# Substitutions in a minibinder against an IraD/Gp25-like protein

The target is the IraD/Gp25-like domain-containing protein of Desulfurobacterium indicum.

Target sequence: MVEGIEDLRQRVRIVLETPKGFDPHRPEFGSNIWQWLDRPFTEAMPNVIAEAYEAIERWITDFKVSQIKVEEANENGRFFFSIRGIWNGEAVEVEV

Starting binder: MSRRDSVRAEVRVRRKDARAIAAAAEEEGALLGDEGLVSMTATFDPDPDDDRITATFTFRFPRR

Modelled complex:
């Protein structure tokens, strides 16, 4: 069992990496970040941040996000996230 | 050398309105062009008295 901040990090990773509709029991779970992978970076980044904010607000309700930073990864086309917020009354930062 | 390694913009939106957040950030980014953007950071500062947030965007570019 993963506990503490590592559990939060895994929950954030899962909600961001799971396309909506992928889980037939929870078709609304996840994010549509994948839709932005083939768009220009200036268009993609604002929408990726918005998707991440919405997904975390909806599905990770014990994590109050204060900051999201996105960088483009050059190896697999995957975005890198640094997310800061309040979790269990403590300021934390998770990277996914 | 240009000192345009970051630009900051600020908007007020409802905290659950992801489209408004994206539209505001995209509009500010369009004014900067699409060359060299390396990262984007959004800071969310909720208003304790209503359902709005102040979203502050920082756009980072490589130095020239």
């Amino acid at each position: 069992m993963v506990e503490g901040i590592e559990d939060l990090r895994q929950r954030v990773r899962i909600v961001l990496e799971t396309p909506k509709g992928f889980d037939p029991h929870r078709p609304e779970f996840g994010s549509n970040i994948w839709q932005w992978l083939d768009r220009p970076f200036t268009e993609a980044m604002p929408n990726v941040i918005a998707e991440a904010y919405e997904a975390i607000e909806r599905w990770i309700t014990d994590f109050k996000v204060s900051q999201i930073k996105v960088e483009e990864a050059n190896e697999n086309g995957r975005f890198f996230f640094s997310i800061r917020g309040i979790w269990n009354g403590e300021a934390v930062e998770v990277e996914v | 050398m240009s000192r345009r390694d970051s630009v900051r913009a600020e908007v007020r939106v409802r905290r659950k309105d992801a489209r408004a957040i994206a539209a505001a950030a995209e509009e500010e980014g369009a004014l900067l062009g699409d060359e060299g953007l390396v990262s984007m950071t959004a800071t969310f500062d909720p208003d304790p008295d209503d359902d709005r947030i102040t979203a502050t965007f920082t756009f980072r570019f490589p130095r020239r």

All structures and outcomes here are computed predictions, and none has been checked by experiment.

Mutant 1 is A42N+F44M, in the binder's second strand. Ala42 rests on target Ile49, and Phe44 on target Tyr53, Val65, Ser66 and Ile68. The mutant ranks far worse than the starting sequence. No reliable complex emerges, perhaps because asparagine brings a polar group onto a hydrophobic patch while methionine gives up the broad aromatic face.

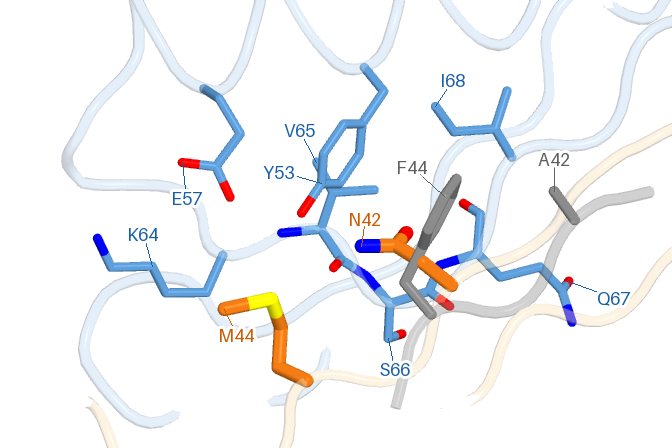
F44M+A42N laid onto the earlier pose near target Tyr53 and Ile68, with old side chains gray, new ones orange and target residues blue. Only one of the repeated predictions is pictured each time, with dashes for its possible hydrogen bonds; the text counts only contacts that most of the models share.

Mutant 2 is R15P+A22G+V38I. Binder Ala22 sits against target Asn47, while binder Arg15 and Val38 only graze the target. The ranking is essentially unchanged, and the parent sequence stays. Ile38 makes a backbone hydrogen bond to target Glu72, but Pro15 and Gly22 make little contact, so small gains and losses may cancel.

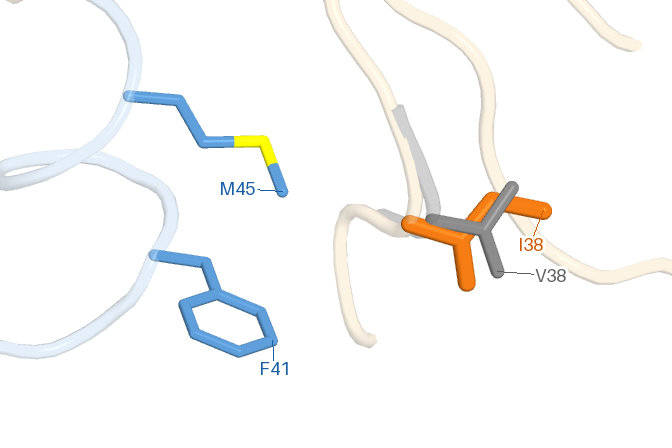
V38I beside target Phe41 and Met45.

Mutant 3 is A18V+D34H+M40Y. In the binder's helix, Ala18 meets target Ala50 and Glu54, and Asp34 meets target Thr42. From the strand, Met40 covers target Met45, Pro46 and Ile49. The modelled interface deteriorates sharply. The binder has no dependable placement, possibly because rigid tyrosine cannot fit where flexible methionine does.

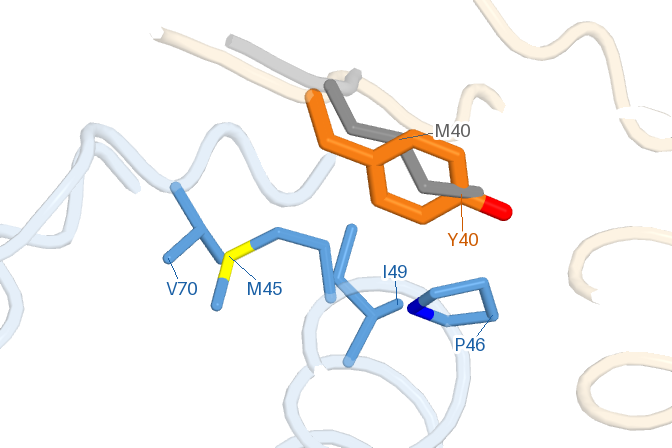
M40Y with target Met45, Pro46, Ile49 and Val70.

Mutant 4 is A18V+P46I. Binder Ala18 touches target Ala50 and Glu54, while binder Pro46, in the second strand, has no lasting contact. The modelled interaction gets stronger, and this becomes the parent sequence. Val18 meets target Ala50 and Tyr53, and Ile46 lies against target Tyr53 and Ile68 while pairing with the backbone of Ser66. The strand slides, so binder residues 40, 42 and 44 now pair with target Glu72, Val70 and Ile68. Binder Arg15 and Arg19 gain salt bridges to target Glu57 and Glu54, respectively. Replacing proline frees a backbone NH and plausibly extends the pairing, though neither substitution is tested alone.

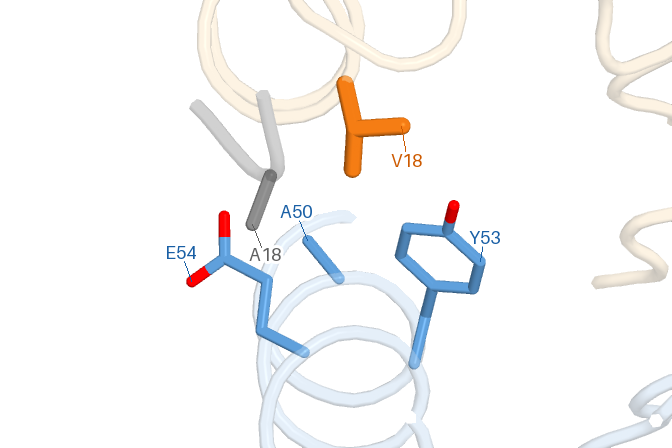
A18V with target Ala50, Tyr53 and Glu54.

Mutant 5 is E26Y+M40L. Binder Glu26 hydrogen-bonds to target Asn47 near the like-charged Glu43, and binder Met40 now contacts target Phe41, Thr42, Met45 and Pro46. The pair is computed to be strongly unfavorable. Tyr26 reaches target Thr42 and Pro46, but Leu40 keeps only Met45, suggesting that leucine is too short to span this patch.

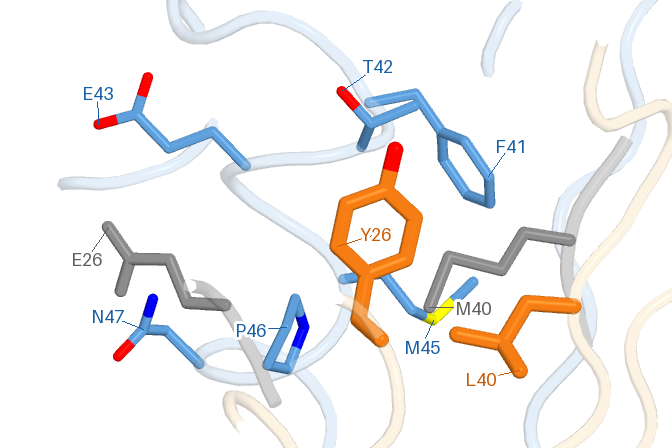
M40L+E26Y near target Phe41, Thr42, Met45 and Pro46.

Mutant 6, E26K+L37N, reverses the binder's charge beside target Glu43 and replaces a loop leucine that leans on target Phe41. It ranks level with the parent sequence and is not kept. Neither new residue holds a contact, but binder Val38 moves against Phe41. That, with less charge repulsion, may offset the losses.

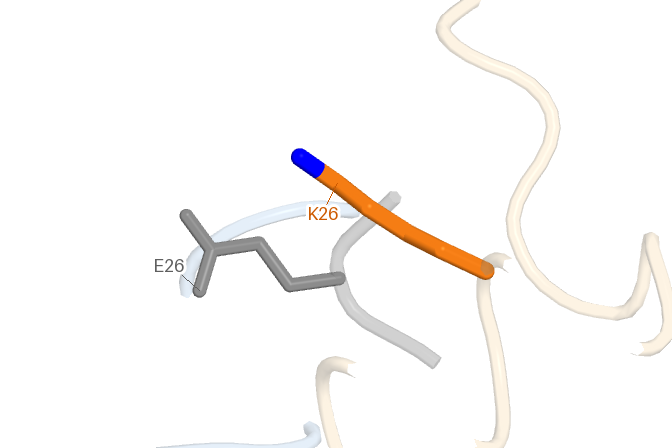
E26K with the old binder laid onto the new pose and no target residue near enough to draw.

Mutant 7 is A22G+A42P+F44Y+F57S. Binder Ala22 and Phe57 both touch target Pro46, while binder Ala42 and Phe44 pair with the target strand and cover its neighbor Ile49. This mutant ranks far worse. No convincing pose is found. Proline cannot donate a backbone hydrogen bond and may break the pairing, although any of the other substitutions could contribute.

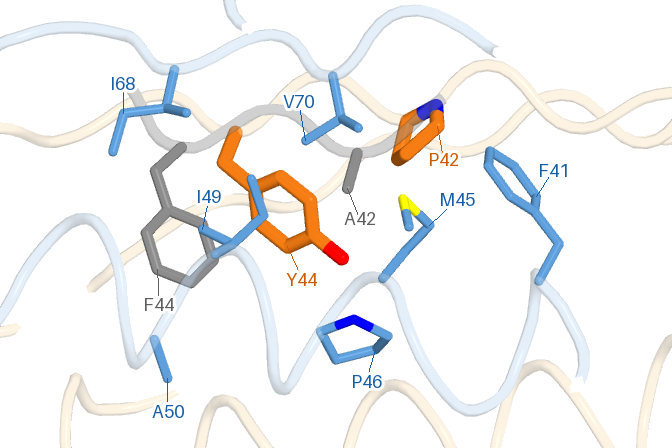
F44Y+A42P with target Ile49, Ala50, Ile68 and Val70.

Mutant 8 is F44W+I53F. Binder Phe44 lies on target Ile49, Ala50 and Tyr53, and binder Ile53 reaches the same tyrosine from the third strand. The modelled interface deteriorates severely. The binder's position becomes uncertain, probably because two larger side chains crowd one spot.

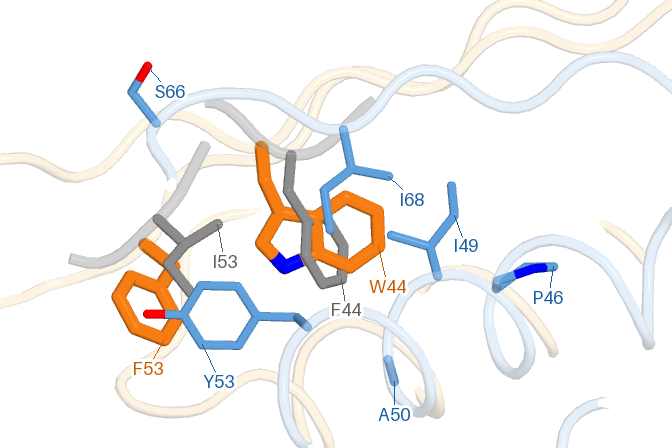
F44W+I53F near target Ile49, Ala50 and Tyr53.

Mutant 9 is R19I+A25E+E26N+M40W. Binder Arg19 forms salt bridges with target Glu51 and Glu54, binder Glu26 bonds to target Asn47, and binder Ala25 and Met40 touch target Pro46. The combination is computed to be highly unfavorable. It yields no trustworthy complex, and lost charge pairing and an oversized tryptophan are both plausible causes.

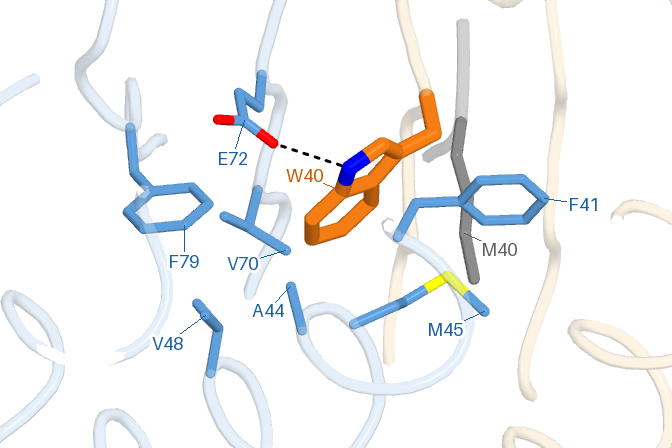
M40W among target Phe41, Met45, Val70 and Phe79.

Mutant 10 is L31H+L37I+I53L. Binder Leu31 has no stable contact, Leu37 touches target Phe41, and Ile53 touches target Tyr53. The modelled interface improves, and all three substitutions enter the parent sequence. Ile37 adds target Thr42, Leu53 keeps Tyr53, and His31 stays free. Binder Glu26 also gains target Trp36 and a salt bridge to Arg39, so subtle repacking may seat the helix better.

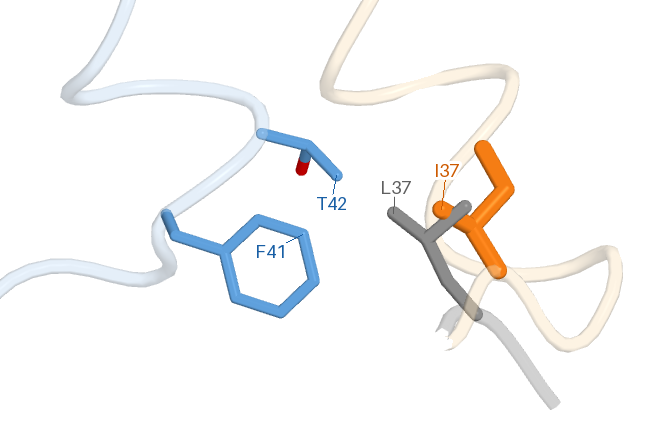
L37I beside target Phe41 and Thr42.

Mutant 11 is E26N+G33N+T43S. Binder Glu26 engages target Trp36, Arg39, Glu43 and Asn47, binder Gly33 skims target Thr42, and binder Thr43 rests on target Gln67. The modelled interaction gets weaker. Asn33 hydrogen-bonds to Thr42, but Asn26 retains only Glu43 and Ser43 loosens. The new bond apparently cannot repay the lost salt bridge and packing.

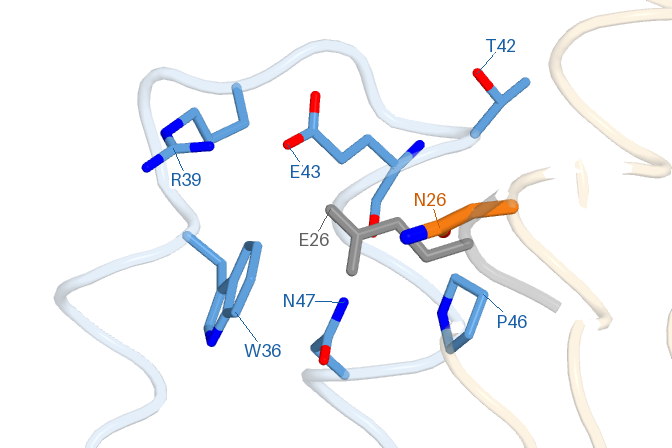
E26N with target Trp36, Arg39, Glu43 and Asn47.

Mutant 12 is R15M+A30F+A42S+F57I. Binder Arg15 bridges to target Glu57, and binder Ala30, Ala42 and Phe57 touch target Glu43, Ile49 and Pro46, respectively. It ranks much worse. With no settled pose the cause is unclear, but bulk at 30 or a hydroxyl at 42 may be hard to accommodate.

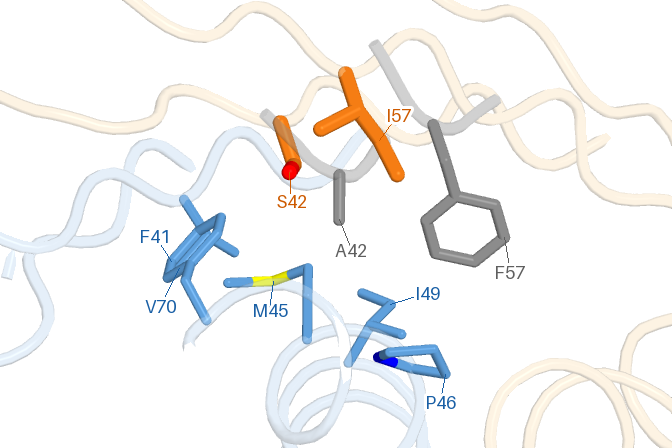
A42S+F57I near target Met45, Pro46 and Ile49.

Mutant 13 is V18A+R19W+D45F. Binder Val18 contacts target Ala50 and Tyr53, Arg19 pairs with target Glu51 and Glu54, and Asp45 hydrogen-bonds to target Gln67. The modelled interaction gets much weaker. Ala18 keeps only Tyr53. The new aromatics lie against the old partners without the polar bonds, suggesting that bulk is a poor replacement here.

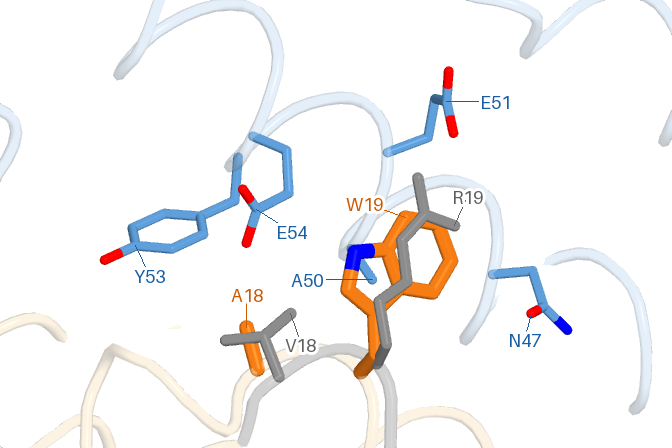
R19W+V18A with target Ala50, Glu51, Tyr53 and Glu54.

Mutant 14, V18I+R19Y+A22K+E26L, alters the binder's helix face. Val18 touches target Ala50 and Tyr53, Ala22 touches target Pro46 and Asn47, and Arg19 and Glu26 supply salt bridges. The set is computed to be unfavorable. Ile18 keeps valine's partners and Lys22 meets target Asn47 and Ala50, but Tyr19 disengages and Leu26 retains only target Glu43. The missing salt bridges are a likely cost.

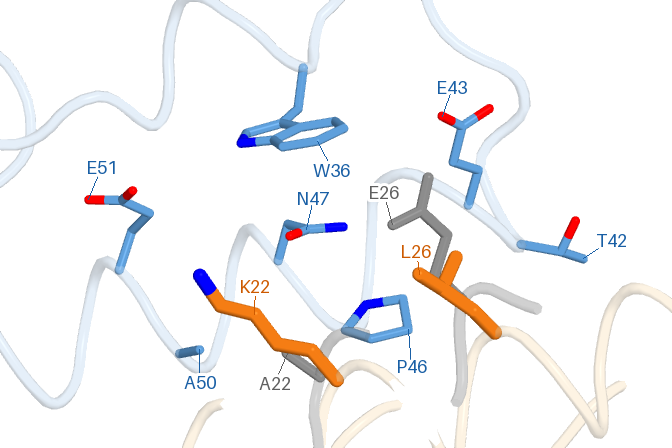
E26L+A22K near target Trp36, Glu43, Asn47 and Ala50.

Mutant 15, A22H+A25F, enlarges two binder alanines facing target Pro46. The modelled interface deteriorates. Phe25 still reaches Pro46, His22 touches only target Asn47, and the salt bridges to target Arg39 and Glu57 disappear. The rings may wedge the helix away from the target.

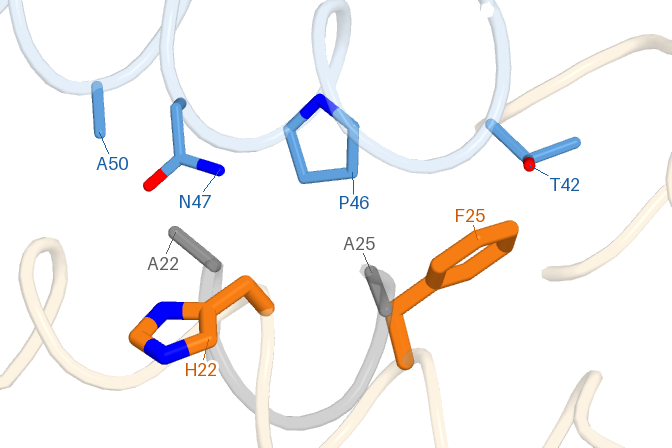
A22H+A25F with target Thr42, Pro46, Asn47 and Ala50.

Mutant 16 is R4P+A20L+H31R+D34R. Binder Arg4 is in a loop, the other three are in the helix, and none touches the target consistently. It ranks far better and becomes the parent sequence. The new residues make no lasting contact either, so contacts do not explain the gain. A steadier fold or added positive charge near an acidic target could contribute.

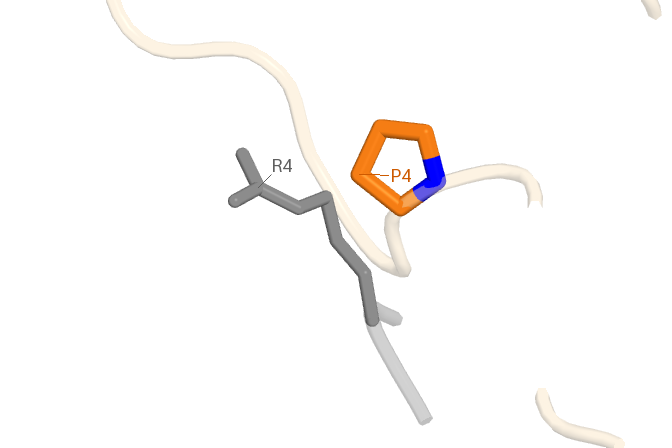
R4P, with no target residue within drawing range.

Mutant 17 is R15Q+A30V+I46N+F59M. Binder Arg15 pairs with target Glu57, Ala30 meets target Glu43, Ile46 sits on target Tyr53, Ser66 and Ile68, and Phe59 meets target Thr42. The modelled interaction gets far weaker. The replacements make faint contact at most, and the pose shifts, returning binder Met40 to its original pairing with target Val70. This suggests that a hydrophobic residue at binder position 46 helps hold the register.

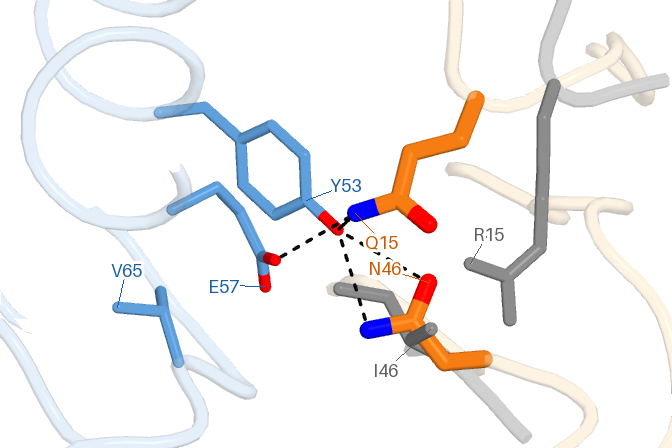
I46N+R15Q near target Tyr53, Glu57 and Val65, with the old binder laid onto the new pose.

Mutant 18 is R19Y+G29N+D45H. Binder Arg19 bridges to target Glu51 and Glu54, the backbone of Gly29 bonds to target Thr42, and Asp45 bonds to target Gln67. The change is computed to be very unfavorable. Asn29 finds the Thr42 backbone, but Tyr19 loses contact and His45 only brushes the target strand. Again, lost polar pairing probably matters.

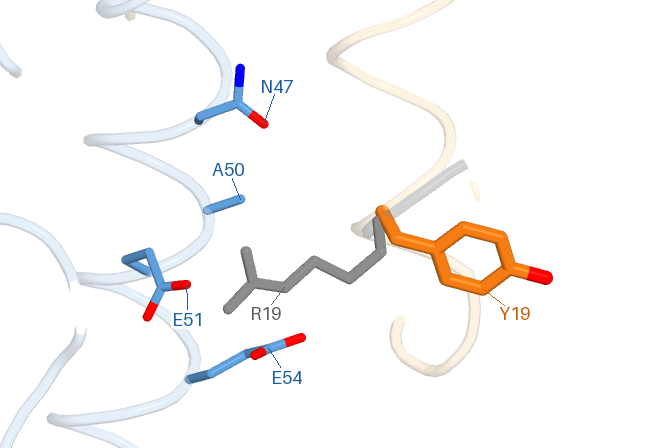
R19Y with target Asn47, Ala50, Glu51 and Glu54.

Mutant 19 is F44L+F61L. Binder Phe44 covers target Ile49, Ala50 and Tyr53, while Phe61, in a binder loop, has no regular partner. The mutant ranks worse. Leu44 keeps the backbone pairing but loses Ala50, and binder Glu26 leaves target Trp36 and Arg39. Leucine may underfill the site.

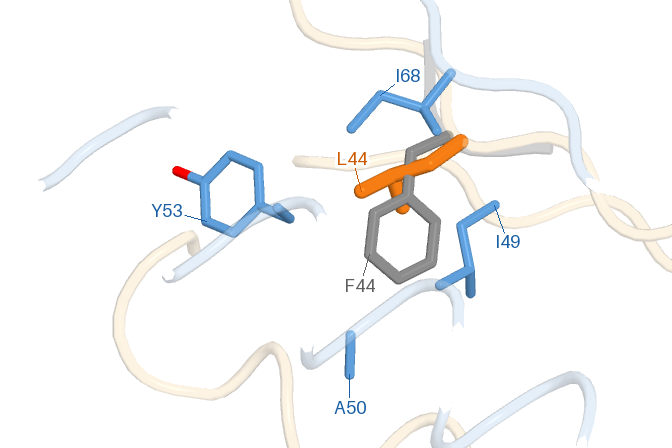
F44L among target Ile49, Ala50, Tyr53 and Ile68.

The best design is mutant 16, which carries R4P+A18V+A20L+L31R+D34R+L37I+P46I+I53L relative to the start. It ranks far better than the starting sequence, and its interface is predicted with confidence.

Final binder: MSRPDSVRAEVRVRRKDVRLIAAAAEEEGARLGREGIVSMTATFDIDPDDDRLTATFTFRFPRR

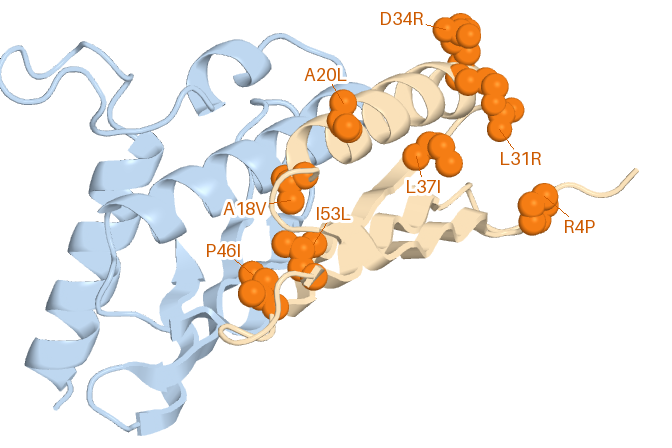
The final complex, with the target pale blue, the binder pale orange and side chains that differ from the start as orange spheres.

The predictions favor a binder strand paired along target Ser66 to Glu72, with flexible methionine at binder position 40, small alanine at 42, phenylalanine at 44 and a hydrophobic residue such as isoleucine at 46. Aliphatic residues at binder positions 18 and 53 suit target Tyr53, and one at 37 suits target Phe41.

On the binder's helix they favor small residues at 22 and 25, against target Pro46. Charge pairs surround this core: binder Arg15 with target Glu57, binder Arg19 with target Glu51 and Glu54, and binder Glu26 with target Arg39, although lysine at 26 is tolerated before that bridge forms. Residues outside the interface also appear to matter.

The models disfavor polar residues or proline at 42, bulkier rings at 40 and 44, and trading salt bridges for hydrophobic bulk. Every mutant combines substitutions, so each of these preferences remains an inference.